# Side-chain changes in a minibinder for an HTH-10 family transcription regulator

The binder covered a largely hydrophobic surface of its target, an HTH-10 family transcription regulator. Helices, strands and loops all contributed to this surface, which also carried polar and acidic side chains.

Target sequence: MPYAKLTITIPDAVWISEVSRAHPNTRFRVLAATANEDSGVARVELRGNDPAAVCAEIRAYETVTDVTVLESTDGMTEMQVETTVPLLLNSLQDSGVPLEMPFEIIDGEMTLEATIPSETLSNLGHTLDDVGIEYDVDRIQQSVESESLLTDRQEWLVDEAIDRGYYDTPRRTTLVALADALDISKSTCSEILHRAEERVMKDYRSDDHPSSPKAAVTSN

Starting binder sequence: GEAEMQRIFNEELAANRAYIKQRRAEGVDPKVVDKYERFADKAEKYNSPLSLSLLLFFLLFHR

Backbone model:
Amino acid sequence: MPYAKLTITIPDAVWISEVSRAHPNTRFRVLAATANEDSGVARVELRGNDPAAVCAEIRAYETVTDVTVLESTDGMTEMQVETTVPLLLNSLQDSGVPLEMPFEIIDGEMTLEATIPSETLSNLGHTLDDVGIEYDVDRIQQSVESESLLTDRQEWLVDEAIDRGYYDTPRRTTLVALADALDISKSTCSEILHRAEERVMKDYRSDDHPSSPKAAVTSN
Amino acid sequence: GEAEMQRIFNEELAANRAYIKQRRAEGVDPKVVDKYERFADKAEKYNSPLSLSLLLFFLLFHR
């Protein structure tokens, strides 16, 4: 199922767009948003200068009933915003086709990441076009897997092994020499490389890999 | 599962349309309300939960 990254220009009628444009160097991250019968609640993280001014501006909107600062630490402020949204919005979010959170808003532009069918993405694009909302498709990836096939440690050791010629034919180093150079035991080096090799080899033969017979129409 | 998902989608769409109608009656700028109605129409046309989720977000943050 394809992964897509979009940047959407938020309509002016949406107050977070106006506030974000007034504070173009402040990063807004919408961490969670829910609504019930009489109210909506959003948790928003601010990173930037003067979060007190941002909070005060948000409180001034007619539909905003309360703004509570939950946390304020070195350069980060988390707030809870309550609004007068009387809709049962939670049901759809709980039912499994939500906007992925967290997402960012900077200077009136929201970044949306979604793992969705190509037809669904096309339909969203048509909807945005039809209502006159600007957007850009930043990236489309046809096959979605964990963004990192390997753990950080596995990736590090594989990169070192490649750089030192462990995987060359003929080899420029040995497992023992590689382990010694990196100040780890031979058994640790062997185990980490074996697990990394297992993941790479199984991924190569999986349905999602471009070279797999079943994955011929997809790419990383 | 799929029939239940369709029912939930239809209920959320109807709730959004009712809220948009309420905001129009309250005197919200007709151009803004018209835009939200068109958005709901497209979400329905394409039976698109993602489009409906985006509409819900815009309504949650409507000024």

The binder had 63 residues, arranged in three helices and a short tail. Its first helix lay along the target's loop around Val85, its second faced the helix bearing Thr127, its third reached strand residues Phe103 and Met110, and its tail ran past Trp15. All structures and shifts in binding described here were computed, with no confirmation by experiment.

## F57N

Replacing the binder's Phe57 with asparagine was strongly disfavored by the calculation. From the third helix, the phenyl ring had rested against the target's Phe103, Ile105 and Met110. The variant could not be placed reliably on the target, so its contacts were unknown, but a small polar amide was probably a poor match for these nonpolar neighbors. The starting design was retained.

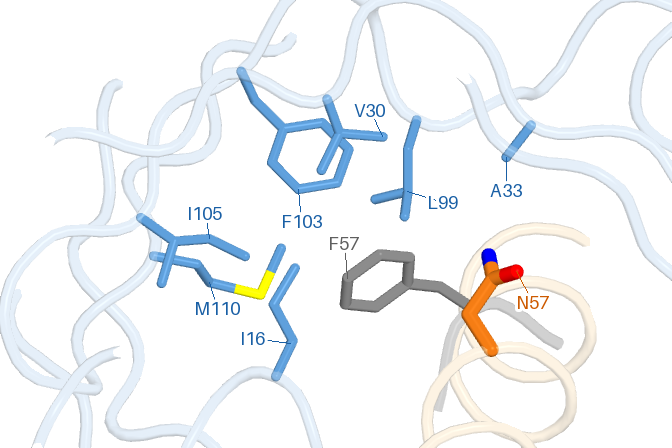
F57N overlaid on the earlier pose near target Phe103, Ile105 and Met110, with the old side chain gray, the new one orange and target residues blue. In every panel, a dashed line is a polar contact in that particular model; the discussion ignores those that don't recur across predictions.

## L54Y

With tyrosine in place of Leu54, also in the third helix, the variant ranked lower than the starting design and was set aside. The leucine had contacted the target's Leu99 and Met110. No dependable pose emerged for the variant; the larger ring or its hydroxyl may have been hard to accommodate there.

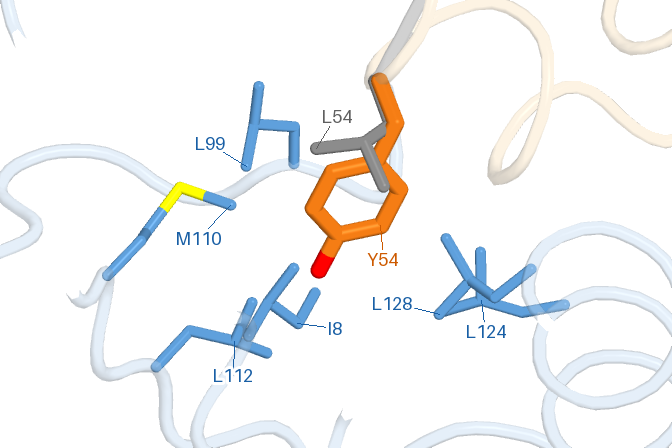
L54Y among target Leu99, Met110, Leu112 and Leu124.

## F39N

Changing Phe39 in the second helix to asparagine was expected to give a much weaker binder. The ring had covered a patch formed by the target's Thr127, Leu128, Val131 and Ile133. Although the variant's placement was uncertain, loss of this hydrophobic cover was a likely cause. Phe39 stayed.

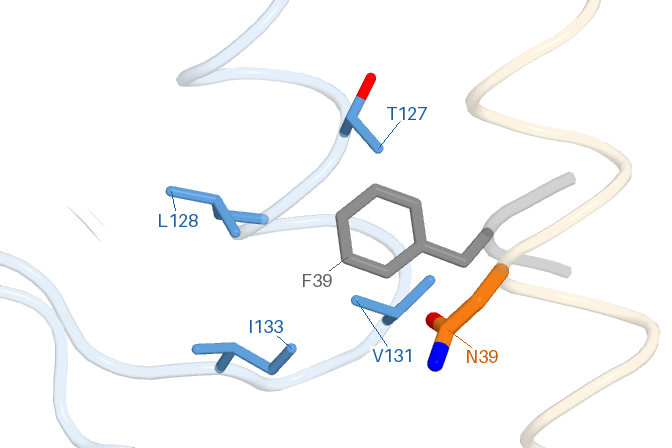
F39N overlaid on the earlier pose beside target Thr127, Leu128, Val131 and Ile133.

## R63K

Exchanging the binder's terminal Arg63 for lysine was favored by the calculation. Both residues formed a salt bridge with the target's Glu18, shared a backbone hydrogen bond with Ala13, and lay against Ala13, Trp15 and Tyr61. Lysine also packed against Glu18 and hydrogen-bonded to the backbone of Asp12, while the binder's Leu52 lost contact with target Leu92. The shorter cation may have fitted more closely beside the glutamate. This variant became the best design so far.

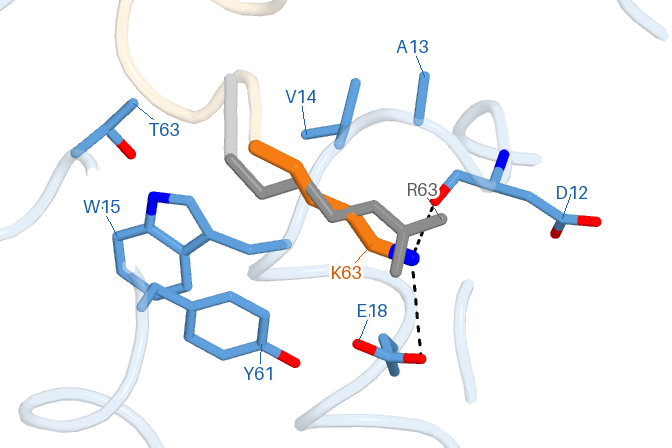
R63K with target Asp12, Ala13, Trp15, Glu18 and Tyr61.

## Y19L

Leucine at position 19 of the first helix ranked lower than the tyrosine of the best design so far. Tyr19 had lain on the target's Val85 and Pro86, whereas leucine met Val85 and Leu87. Elsewhere, the binder's Ala15 and Gln22 gained contacts with this loop, and its Pro49 lost touch with target Val97. A flat ring perhaps suited the proline better than a branched chain did. Tyrosine was kept.

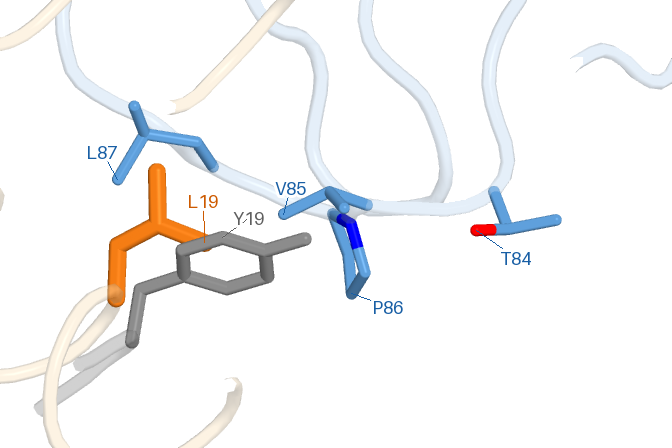
Y19L beside target Thr84, Val85, Pro86 and Leu87.

## L56Q

The variant with glutamine in place of Leu56 was expected to be a stronger binder. In the best design so far, this third-helix leucine only grazed the target's Leu87 and Leu89, and glutamine made similarly faint contact with Leu87, Leu88 and Leu92. Leucine thus seemed to offer little packing to lose, but the contacts did not explain the gain. L56Q was carried forward with R63K.

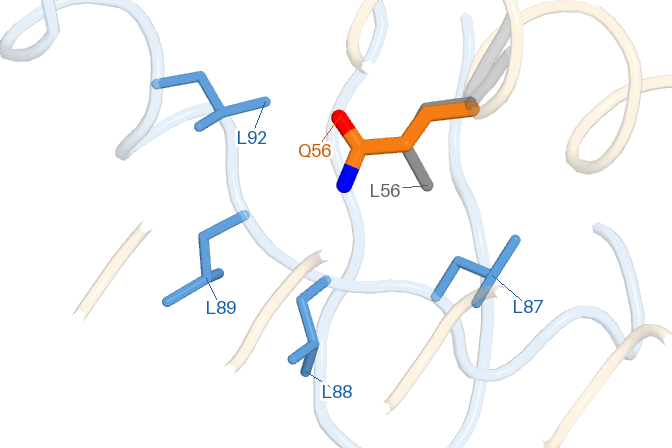
L56Q near target Leu87, Leu88, Leu89 and Leu92.

## M5R, Y19F and K63R

Combining M5R and Y19F in the first helix with K63R in the tail was disfavored by the calculation. Met5 had touched the target's Asp94 and Ser95, but Arg5 found no lasting partner. Phe19 kept the tyrosine's contacts with target Val85 and Pro86 and lost that with Leu87.

Arg63 retained the salt bridge to target Glu18 but no longer packed against Glu18 or Ala13. It also bonded to the Asp12 backbone, so that bond was not peculiar to lysine. The earlier comparison at position 63 suggested that arginine contributed to the decline, although each change's share was unknown. None was adopted.

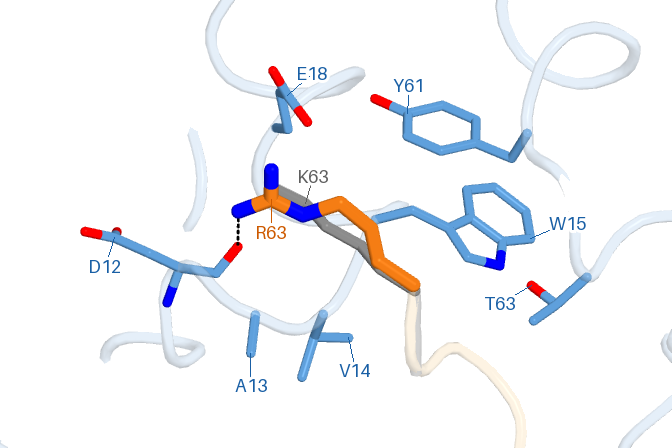
K63R with target Asp12, Ala13, Trp15 and Glu18.

## K35R

Substituting arginine for Lys35 in the second helix left the ranking about the same. Lysine had only brushed the target's Val131, while arginine donated a hydrogen bond to its backbone. Such a bond can be worth little when it merely replaces one to water, which may have been the case here. Lys35 remained.

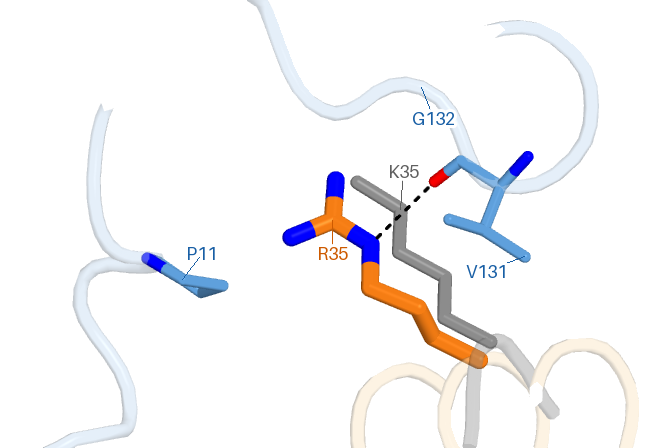
K35R near target Pro11, Val131 and Gly132.

## K42N

Changing the binder's Lys42 to asparagine produced a variant that ranked higher. From the second helix, lysine had leaned on the target's Thr127 and Asp130. Asparagine kept the threonine contact and hydrogen-bonded to Asp130, and the binder's Tyr46 gained contact with target His126. A short amide has less freedom to lose on binding than a long lysine, which may have outweighed the loss of positive charge beside an aspartate. K42N joined L56Q and R63K in the best design so far.

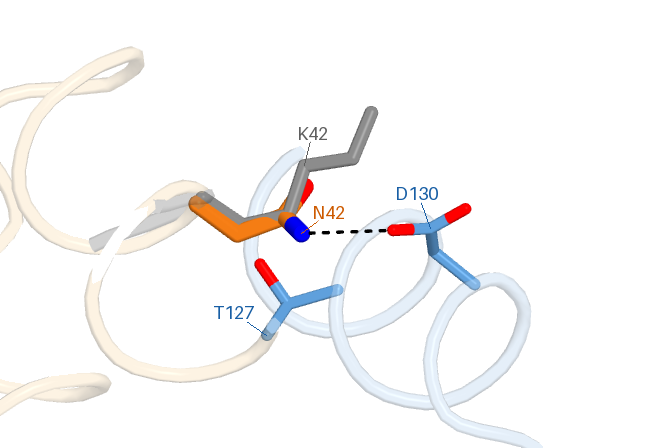
K42N beside target Thr127 and Asp130.

## R38I, N42D and F57I

A variant carrying R38I and N42D in the second helix and F57I in the third ranked far lower and was dropped. Beforehand, Arg38 had contacted the target's Asp130 and Val131, Asn42 had bonded to Asp130, and Phe57 had met Leu99, Phe103 and Met110. The new complex was too uncertain for contacts to be assigned. Removing a positive charge and adding a negative one near Asp130 could have caused repulsion, but this variant alone could not single out any change.

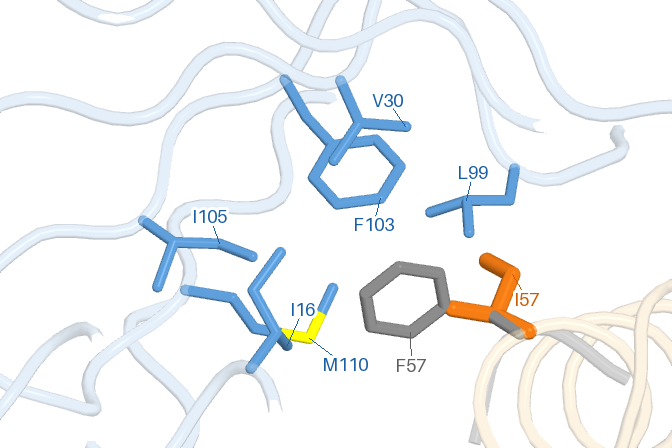
F57I overlaid on the earlier pose among target Leu99, Phe103 and Met110.

## K35M

Methionine in place of Lys35 was neither favored nor disfavored by the calculation. It turned a glancing contact with the target's Val131 into packing against both Val131 and Pro11. Meanwhile, the binder's His62 lost its hydrogen bond to the backbone of target Ala13, possibly offsetting the added packing. The best design so far was unchanged.

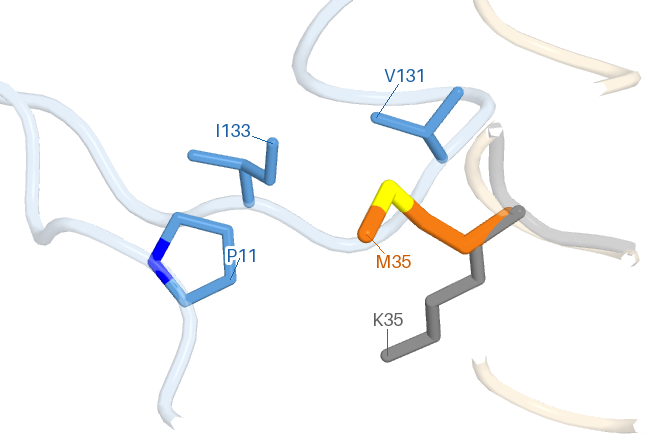
K35M near target Pro11, Val131 and Ile133.

## K35M, S51I and F57I

Together, K35M, S51I and F57I were expected to make a stronger binder. In the third helix, Ser51 had scarcely reached the target's Leu124 and Thr127, whereas Ile51 settled against both and against Asn123. Met35 met target Pro11. Ile57 kept the phenylalanine's contact with target Phe103 but gave up Leu99 and Met110. Elsewhere, the binder's Phe61 gained target Val30, while its Phe39 and Tyr46 lost Leu128 and His126, respectively.

Better filling at position 51 was a plausible source of the gain, since K35M alone had made little difference, but S51I was not tested separately. The result also indicated that Ile57 could be tolerated, shifting suspicion for the earlier large decline toward R38I and N42D. K35M, S51I and F57I were all carried forward.

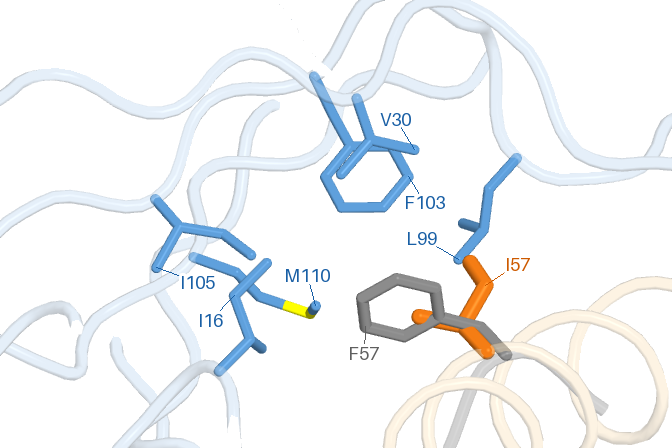
F57I among target Val30, Leu99, Phe103 and Met110.

## R23Y

Tyrosine in place of the first helix's Arg23 ranked about level with the best design so far. Arginine had made no persistent contact, and tyrosine only skimmed the target's Val85. Other contacts shifted both ways: the binder's Arg38 and Leu60 gained hydrogen bonds, while its Phe58 lost packing against target Ile10 and Met110. Position 23 appeared peripheral, and arginine was retained.

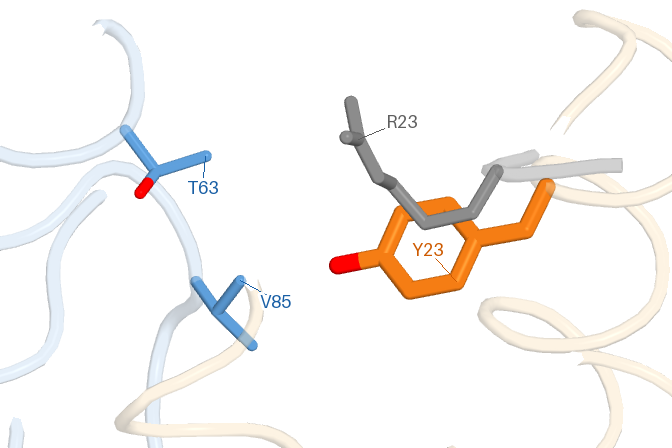
R23Y near target Thr63 and Val85.

## I57M

Replacing the binder's Ile57 with methionine made no appreciable difference to predicted binding. Methionine preserved the contact with target Phe103 and extended to Leu99. Set beside the asparagine variant, this suggested that nonpolar character mattered more here than exact shape. Ile57 was kept.

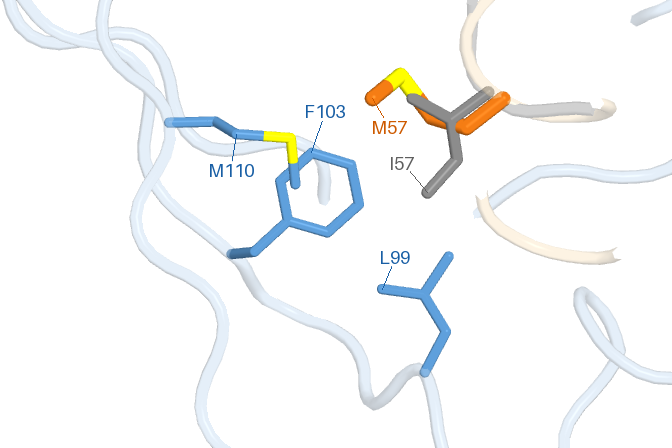
I57M beside target Leu99, Phe103 and Met110.

## F39I

With isoleucine replacing the binder's Phe39, the variant ranked about the same and was not adopted. Isoleucine held the contacts with target Thr127 and Val131 but not Ile133, and the binder's Phe58 lost touch with target Ile10. A smaller hydrophobic residue apparently covered enough of this patch, where asparagine in the starting design had not.

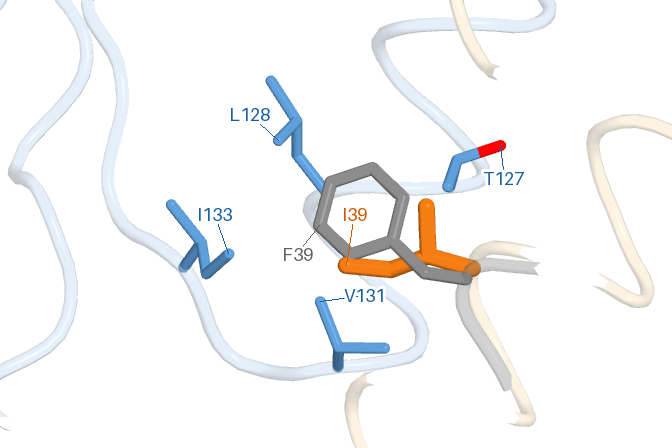
F39I beside target Thr127, Leu128, Val131 and Ile133.

## The final design

The best design overall carried K35M, K42N, S51I, L56Q, F57I and R63K. It ranked far higher than the starting design, and its interface was predicted with confidence.

Final binder sequence: GEAEMQRIFNEELAANRAYIKQRRAEGVDPKVVDMYERFADNAEKYNSPLILSLLQIFLLFHK

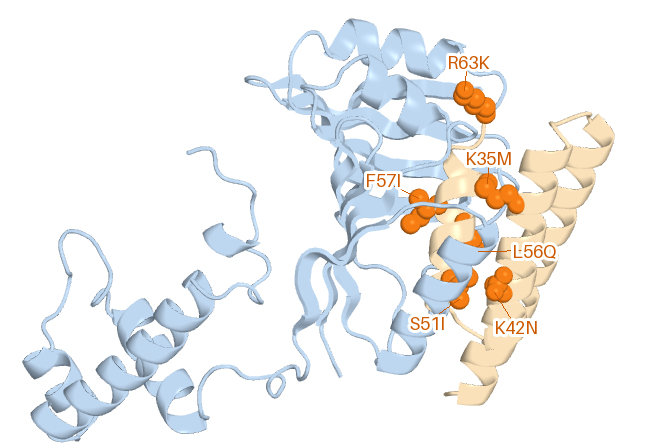
The whole final complex, with the target pale blue, the binder pale orange and side chains that differ from the start as orange spheres.

## What the target wanted from a binder

The predictions favored a hydrophobic face on the binder's second and third helices, with phenylalanine or isoleucine at 39, leucine at 54, and phenylalanine, isoleucine or methionine at 57. Isoleucine at 51 was favored as part of a combination. The binder's Leu50, Phe58 and Phe61 also packed broadly in the model, although they were never varied.

Around this face, the calculation preferred asparagine to lysine at 42, opposite target Asp130, and lysine to arginine at 63, opposite target Glu18. It also preferred tyrosine at 19 and glutamine at 56 to leucine at either position. Single changes at 23 and 35 mattered little, even when they added contacts.

The predictions argued most strongly against a small polar residue such as asparagine at 39 or 57, and also against bulky tyrosine at 54. More tentatively, they argued against making the binder more negative beside the target's Asp130.